# Designing a nanobody against an MmcQ/YjbR family protein

The target is an MmcQ/YjbR family DNA-binding protein from Actinomadura.

Target sequence: MDEKETERRKARLTEICTGLPEATSEPSGHGPHIVYRARKKTFAWYIDNHHGDDRVALWVKVTLDEQEALVGSDPERFYRAPYMGQHGWVAVRLDLPDVDWEEITELVTESYRLLAPKRLVAQLPA

Starting nanobody, numbered sequentially rather than by an antibody scheme: QVQLVESGGGMVQPGGSLRLSCAASGFTFSKKLMSWVRRAPGKGPEWVSVIGSRGGNTSYADSVEGRFTISRDNAKNTLYLQMNSLKPEDTALYYCARGLFPSGRAAPYWGQGTQVTVSS

Predicted structure:
């Protein structure tokens, strides 16, 4: 995937994430990673080349059962997030030819719903 | 508008088999992850199985693995569940679901369900 497309996908993910109530984005860690938070609650990451894996991914929280189902049913797109997989974090690839942005929006929104303060979650559409 | 219509339920003795079908319309079926979810009497929804959009990769709940087989026919917009070696604890209303969250918490589109009853 070329650099222009990578930057477009990063920008589109950031727009989705920061469109949620009181969500912010900040650089994270040592690379071109971005952390997305609602107040002090991290609900997503944009991860680029984590430990040399040559992948671009979204990390989001799901339930453990959902992580198992997603990874099992589409392992090319979904994998357990390194170090955080035991806590229900799943990685979703953003570097594949076809990215389903409706799915990305659902994943981000539902991670936010699990992790953000309940007052902010109440502002989401049902 | 999205429609999911389940069929193929019925009454069967323990050890028997049933094949459920789900007719899908109102969306691009071949691009969506599909699942079966069941609701036993007095219980909340339980995911049963999930199949990737291309049909090559599947995942099953531990309670049904080895006995149930999920499949899809993208040309017919149809999802299937082959249920073998049925047990009384498989008695439930079975729903076809579209969405990323097979546990049902994110309110994917569900059909009306088809009843499966396993008793001697």
């Amino acid at each position: 995937m070329d650099e222009k497309e990578t930057e477009r996908r990063k920008a589109r993910l950031t727009e989705i994430c920061t469109g949620l109530p009181e969500a912010t984005s900040e650089p994270s860690g040592h690379g071109p990673h971005i952390v997305y938070r609602a107040r002090k609650k991290t609900f997503a990451w944009y991860i680029d080349n984590h430990h040399g894996d040559d992948r671009v991914a979204l990390w989001v929280k799901v339930t453990l059962d959902e992580q198992e189902a997603l990874v099992g049913s589409d392992p090319e797109r979904f994998y357990r997030a390194p170090y955080m997989g035991q806590h229900g974090w799943v990685a979703v690839r953003l570097d594949l030819p076809d990215v389903d942005w409706e799915e990305i929006t659902e994943l981000v929104t539902e991670s936010y719903r699990l992790l953000a303060p309940k007052r902010l979650v109440a502002q989401l559409p049902a | 508008q999205v429609q999911l219509v389940e069929s193929g339920g019925g009454m069967v003795q323990p050890g028997g088999s049933l094949r459920l079908s789900c007719a899908a319309s109102g969306f691009t079926f071949s691009k969506k992850l599909m699942s079966w979810v069941r609701r036993a009497p007095g219980k909340g929804p339980e995911w049963v199985s999930v199949i990737g959009s291309r049909g090559g990769n599947t995942s099953y709940a531990d309670s049904v693995e080895g006995r149930f087989t999920i499949s899809r026919d993208n040309a017919k917009n149809t999802l299937y569940l082959q249920m073998n070696s049925l047990k009384p604890e498989d008695t439930a209303l079975y729903y076809c679901a579209r969405g990323l969250f097979p546990s049902g918490r994110a309110a994917p589109y569900w059909g009306q369900g088809t009843q499966v009853t396993v008793s001697s």

All structures and binding effects here are computed, not measured, and may be mistaken.

## CDR3 and CDR1

Adding S103G to the binder is predicted to make no real difference to binding. In CDR3, S103 only grazes the target's E66, and glycine makes no lasting contact, although the binder's L100 now rests against E66. The serine seems to contribute little here, and the starting design stays.

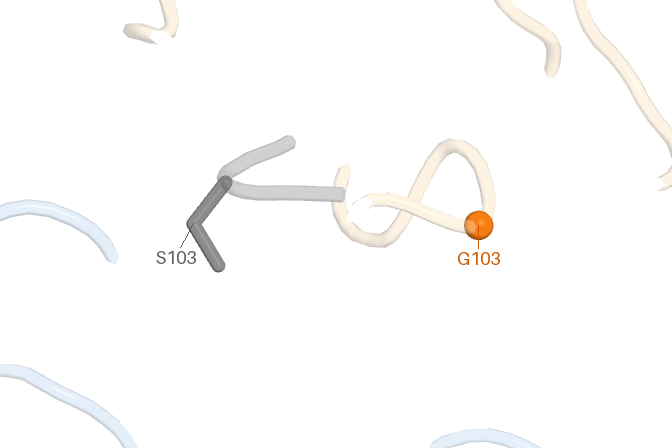
S103G, with the old binder laid onto the new pose, the old side chain gray and the new one orange; target residues, blue in close-ups, are too distant to draw here. Throughout, dashed lines are the polar contacts of just the one model drawn; the discussion ignores those that don't recur across predictions.

Carrying L33I, the binder is expected to attach about as firmly as before. In CDR1, leucine brushes the target's L70, S73 and F78, while isoleucine settles against S73 and F78. The closer fit brings no clear benefit, so the mutation is not kept.

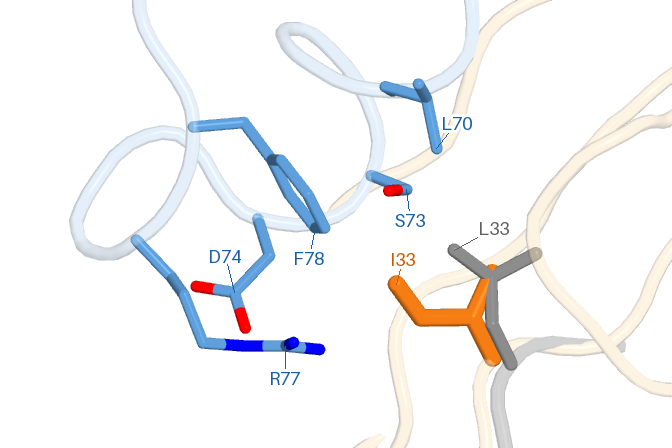
L33I beside target residues L70, S73, D74, R77 and F78.

The F101K variant is predicted to bind less tightly than the starting design. The binder's F101 lies against the target's E66, L107 and E110. Lysine might seem a natural partner for those glutamates, but the variant has no reliable modelled placement, so its contacts are unknown. Losing the ring's broad nonpolar surface is a plausible cause, and F101 stays.

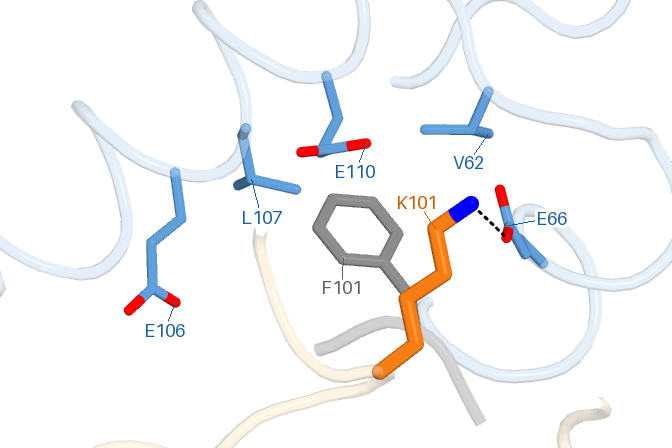
F101K with target residues V62, E66, E106, L107 and E110.

Adding A106H should tighten binding, according to the prediction. Alanine at this CDR3 position has no stable contact, whereas histidine reaches the target's E110, leaning on it and forming a hydrogen bond. The binder's P102 also meets the target's E66. A longer side chain that can donate a hydrogen bond probably suits this acidic surface, and the variant becomes the best design so far.

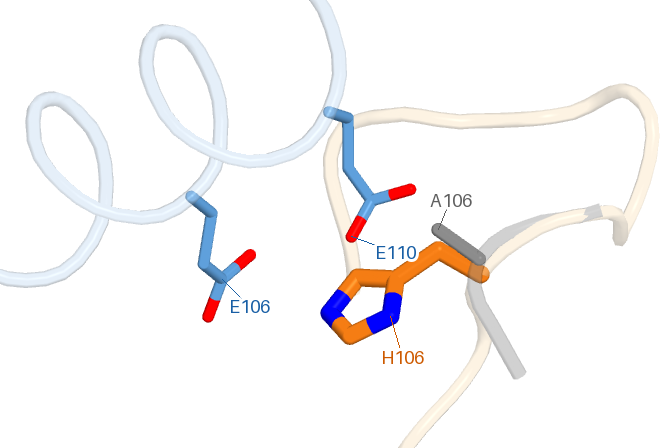
A106H with target residues E106 and E110.

## Binder position 100 and the target's L70

With L100V added, the binder is predicted to hold on about as firmly as the best design so far. Leucine spans the target's L70, E103 and L107, while the shorter valine reaches only L70. The binder's N57 also lets go of target P75, and its S103 of target E66. These losses cost surprisingly little, but leucine stays.

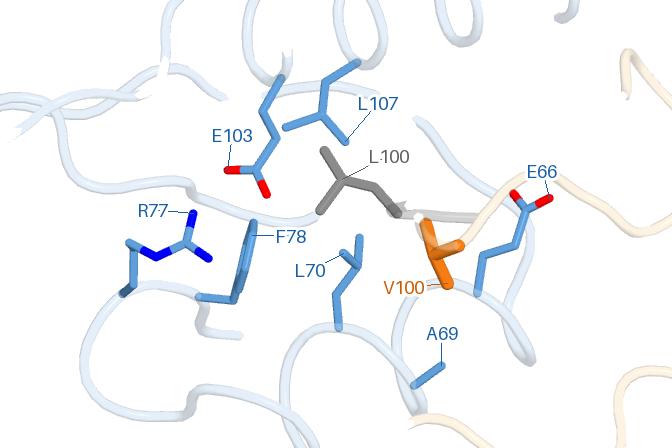
L100V among target residues including E66, L70, E103 and L107.

The L100P+S103D variant has weaker predicted binding and is set aside. Proline keeps only L70 of leucine's target partners. Aspartate replaces serine's hydrogen bond to the target's E66 with a nearby negative charge, and the binder's F101 loses E66 too. Charge repulsion and a constrained loop are both plausible causes, which this trial cannot separate.

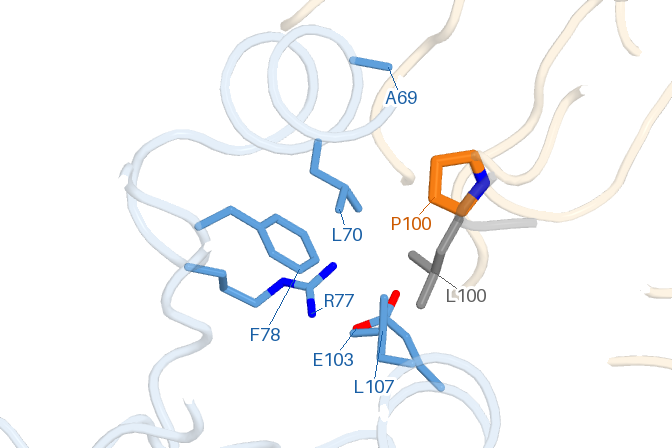
L100P among target residues including A69, L70, E103 and L107.

Introducing L100H is expected to make binding far weaker. Histidine sits against the target's E66 and L70, giving up E103 and L107, while the neighbouring binder residue F101 comes away from target L107 and E110. A polar ring may fit this partly nonpolar spot poorly and unsettle its neighbour. The best design so far still carries only A106H.

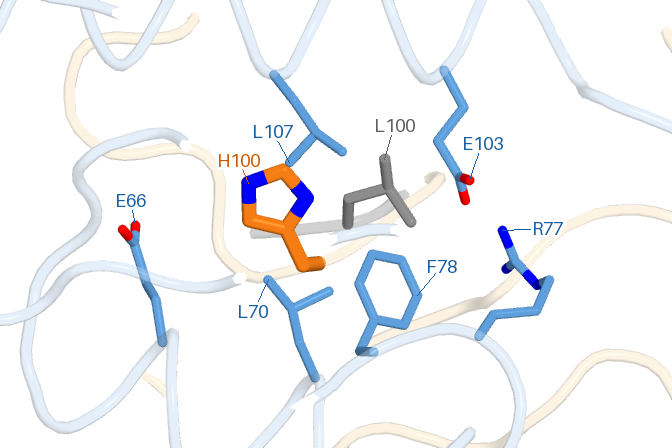
L100H among target residues including E66, L70, E103 and L107.

## CDR2 and the target's S73 to F78 stretch

Carrying N57H, the binder attaches with much the same predicted firmness. Asparagine and histidine both lie against the target's S73 and P75, so the ring appears to add nothing new. N57 stays.

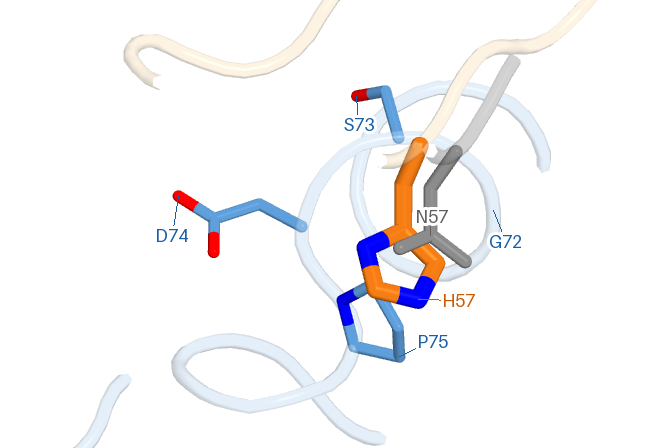
N57H with target residues G72, S73, D74 and P75.

The G55R variant is predicted to bind more tightly than the best design so far. Glycine has no lasting contact, but arginine forms a salt bridge with E76 in a target loop. In CDR3, L100 trades target E103 for E66, and F101 loses target E106 and L107. The new charge pair probably outweighs those losses, and G55R is carried forward with A106H.

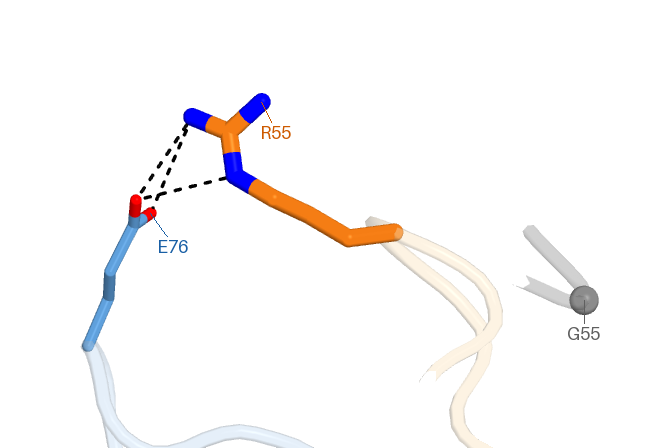
G55R and target residue E76, with the old binder laid onto the new pose.

Adding R55G+P108G is expected to weaken binding. Returning binder position 55 to glycine removes the salt bridge to the target's E76, while position 108 has no persistent contact as either residue. The lost bridge is the likelier cause, though a more flexible CDR3 could contribute. Neither mutation is kept.

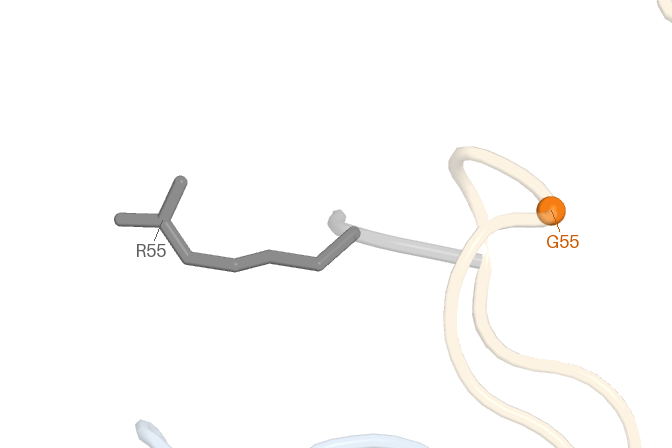
R55G, with the old binder laid onto the new pose and no target residue near enough to draw.

With L33I+P102L, the binder is predicted to attach more firmly. I33 fits against the target's S73 and F78, and L102 makes a backbone hydrogen bond to target E66, which proline only skimmed. In CDR2, R54 gains a salt bridge to target D74, and R55 lies closer along target E76.

Replacing proline frees a backbone NH and relaxes the loop, which may explain the new hydrogen bond. L33I alone was neutral, but in an earlier design, so the credit stays with the pair. Both are carried forward.

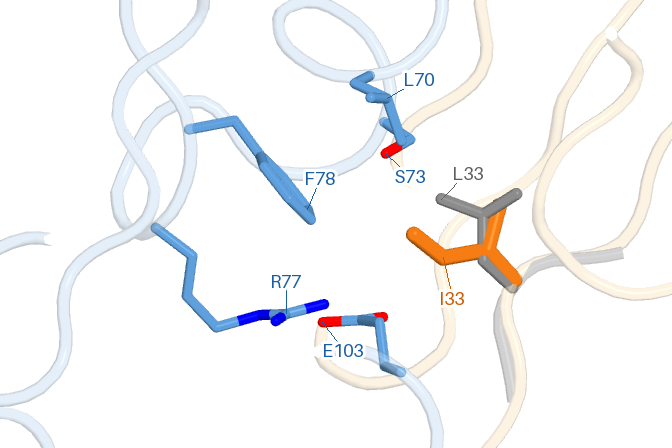
L33I with target residues L70, S73, R77, F78 and E103.

The variant with R55G alone binds far less tightly in the prediction. The hold of binder position 55 on the target's E76 disappears, and the neighbouring R54 loses its salt bridges to target D74 and E76. A new contact between binder H106 and target R113 does not compensate. R55 appears to secure this whole part of CDR2, and it stays.

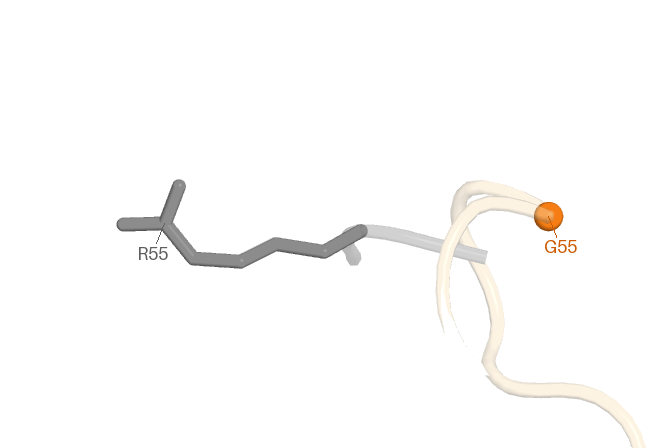
R55G, with the old binder overlaid on the new pose and no target residue within drawing range.

## CDR2 and CDR3 along the target's helices

Adding L100V to the best design so far is predicted to make binding tighter. By now leucine touches the target's E66 and L70, and valine keeps both while adding A69. The same mutation was neutral when leucine also reached target E103 and L107. With those contacts already gone, a compact side chain may have less to lose, which shows why a mutation can be worth retesting. V100 is kept.

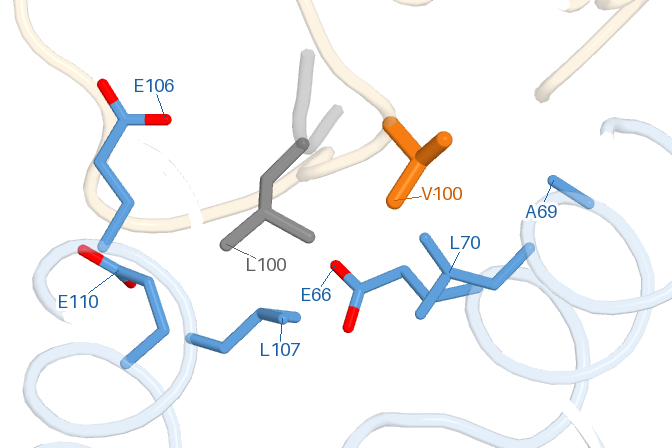
L100V among target residues including E66, A69, L70 and L107.

Carrying V50Q+V100Y, the binder is expected to attach far less firmly. Q50 keeps valine's contacts and adds hydrogen bonds to the target's S73 and the backbone of A69. Y100 leaves target E66 and A69, lies against L70 and L107, and bonds to the L107 backbone. The binder's R105 gains contacts too.

Elsewhere, however, binder I33, W47 and R54 lose target S73, E68 and D74, respectively. The larger side chains may disturb the wider fit more than their hydrogen bonds repay. The pair is dropped, with neither singled out as the cause.

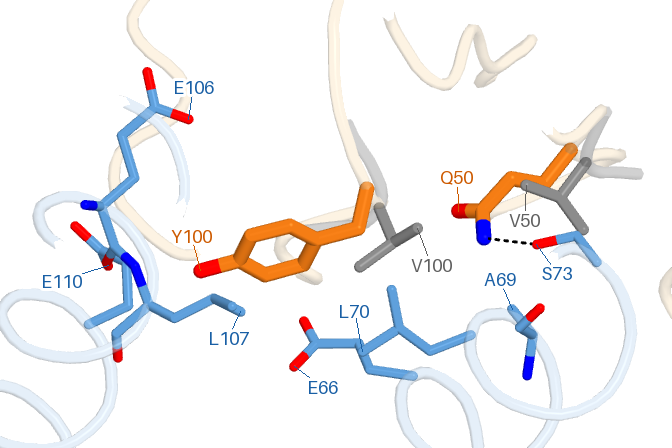
V50Q+V100Y with target residues including A69, L70, S73 and L107.

The H106R variant is predicted to bind about as tightly as the best design so far. At this stage H106 no longer has a stable target contact. Arginine forms a salt bridge with the target's E110 but also lies against its positively charged R113. Attraction and repulsion may roughly cancel, and histidine stays.

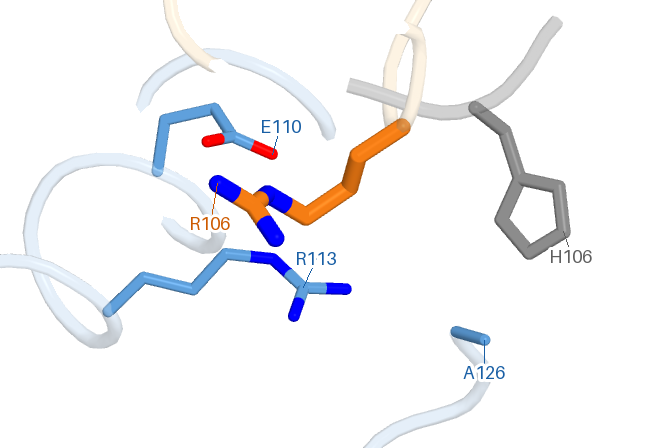
H106R with target residues E110, R113 and A126.

Introducing G52F is expected to make binding much weaker. Glycine only just reaches the target's S73, whereas phenylalanine presses on L70, S73, F78 and E103, and the binder shifts position. Its K31 and R54 find new partners, but K32 loses salt bridges to target D100 and E102, and I33 leaves target S73. There seems to be no room for a ring in the original arrangement, so G52 stays.

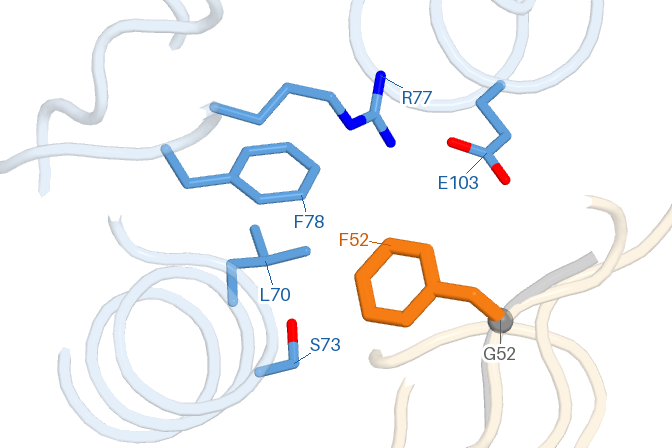
G52F with target residues L70, S73, R77, F78 and E103, the old binder laid onto the new pose.

With V50K+Y109G, the binder is predicted to hold on far less firmly. K50 touches the target's A69 and L70 instead of A69 and S73, and G109 loses tyrosine's hydrogen bond to target E106. Binder G52 and V100 gain contacts, but I33, W47 and R54 again lose target S73, E68 and D74. A charge against nonpolar residues, the missing tyrosine, or both could be responsible. Neither mutation is kept.

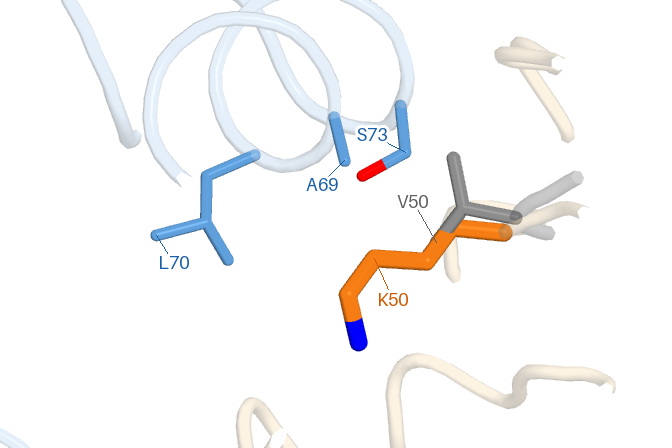
V50K with target residues A69, L70 and S73.

## The whole interface

The best design overall carries L33I+G55R+L100V+P102L+A106H. Its predicted binding is far better than the starting design's, and its interface is modelled with confidence.

Final sequence: QVQLVESGGGMVQPGGSLRLSCAASGFTFSKKIMSWVRRAPGKGPEWVSVIGSRRGNTSYADSVEGRFTISRDNAKNTLYLQMNSLKPEDTALYYCARGVFLSGRHAPYWGQGTQVTVSS

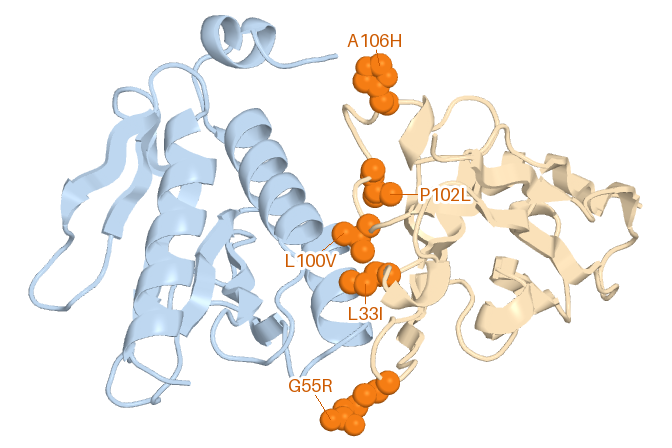
The final complex, with the target pale blue, the binder pale orange and the side chains that differ from the start as orange spheres.

The predictions favor positive charges placed where they can reach this target's acidic side chains. The best evidence is for binder R55, which pairs with target E76 and appears to support R54 against D74 and E76. Binder K32 also pairs with target D100 and E102, R98 with E102 and E106, and R105 with E110, though no trial mutates these. Binder Y109 adds a hydrogen bond to target E106.

Around the target's A69, L70, S73 and F78, the predictions favor compact nonpolar side chains: binder I33, V50 and V100, with glycine at 52. They prefer the binder's aromatic F101 against target L107 and its neighbouring glutamates, and a backbone at binder position 102 that can bond to target E66. Histidine at binder position 106 helps when introduced, but has no lasting contact in the final design, and arginine does about as well.

The binder changes to avoid are a bulky ring at 52, histidine at 100, lysine at 101 and the loss of arginine at 55. Proline or tyrosine at 100, long polar residues at 50, aspartate at 103 and glycine at 109 are also suspect, though each appears only in a paired mutation. Across these trials, the predictions tend to favor new contacts that leave the wider fit intact.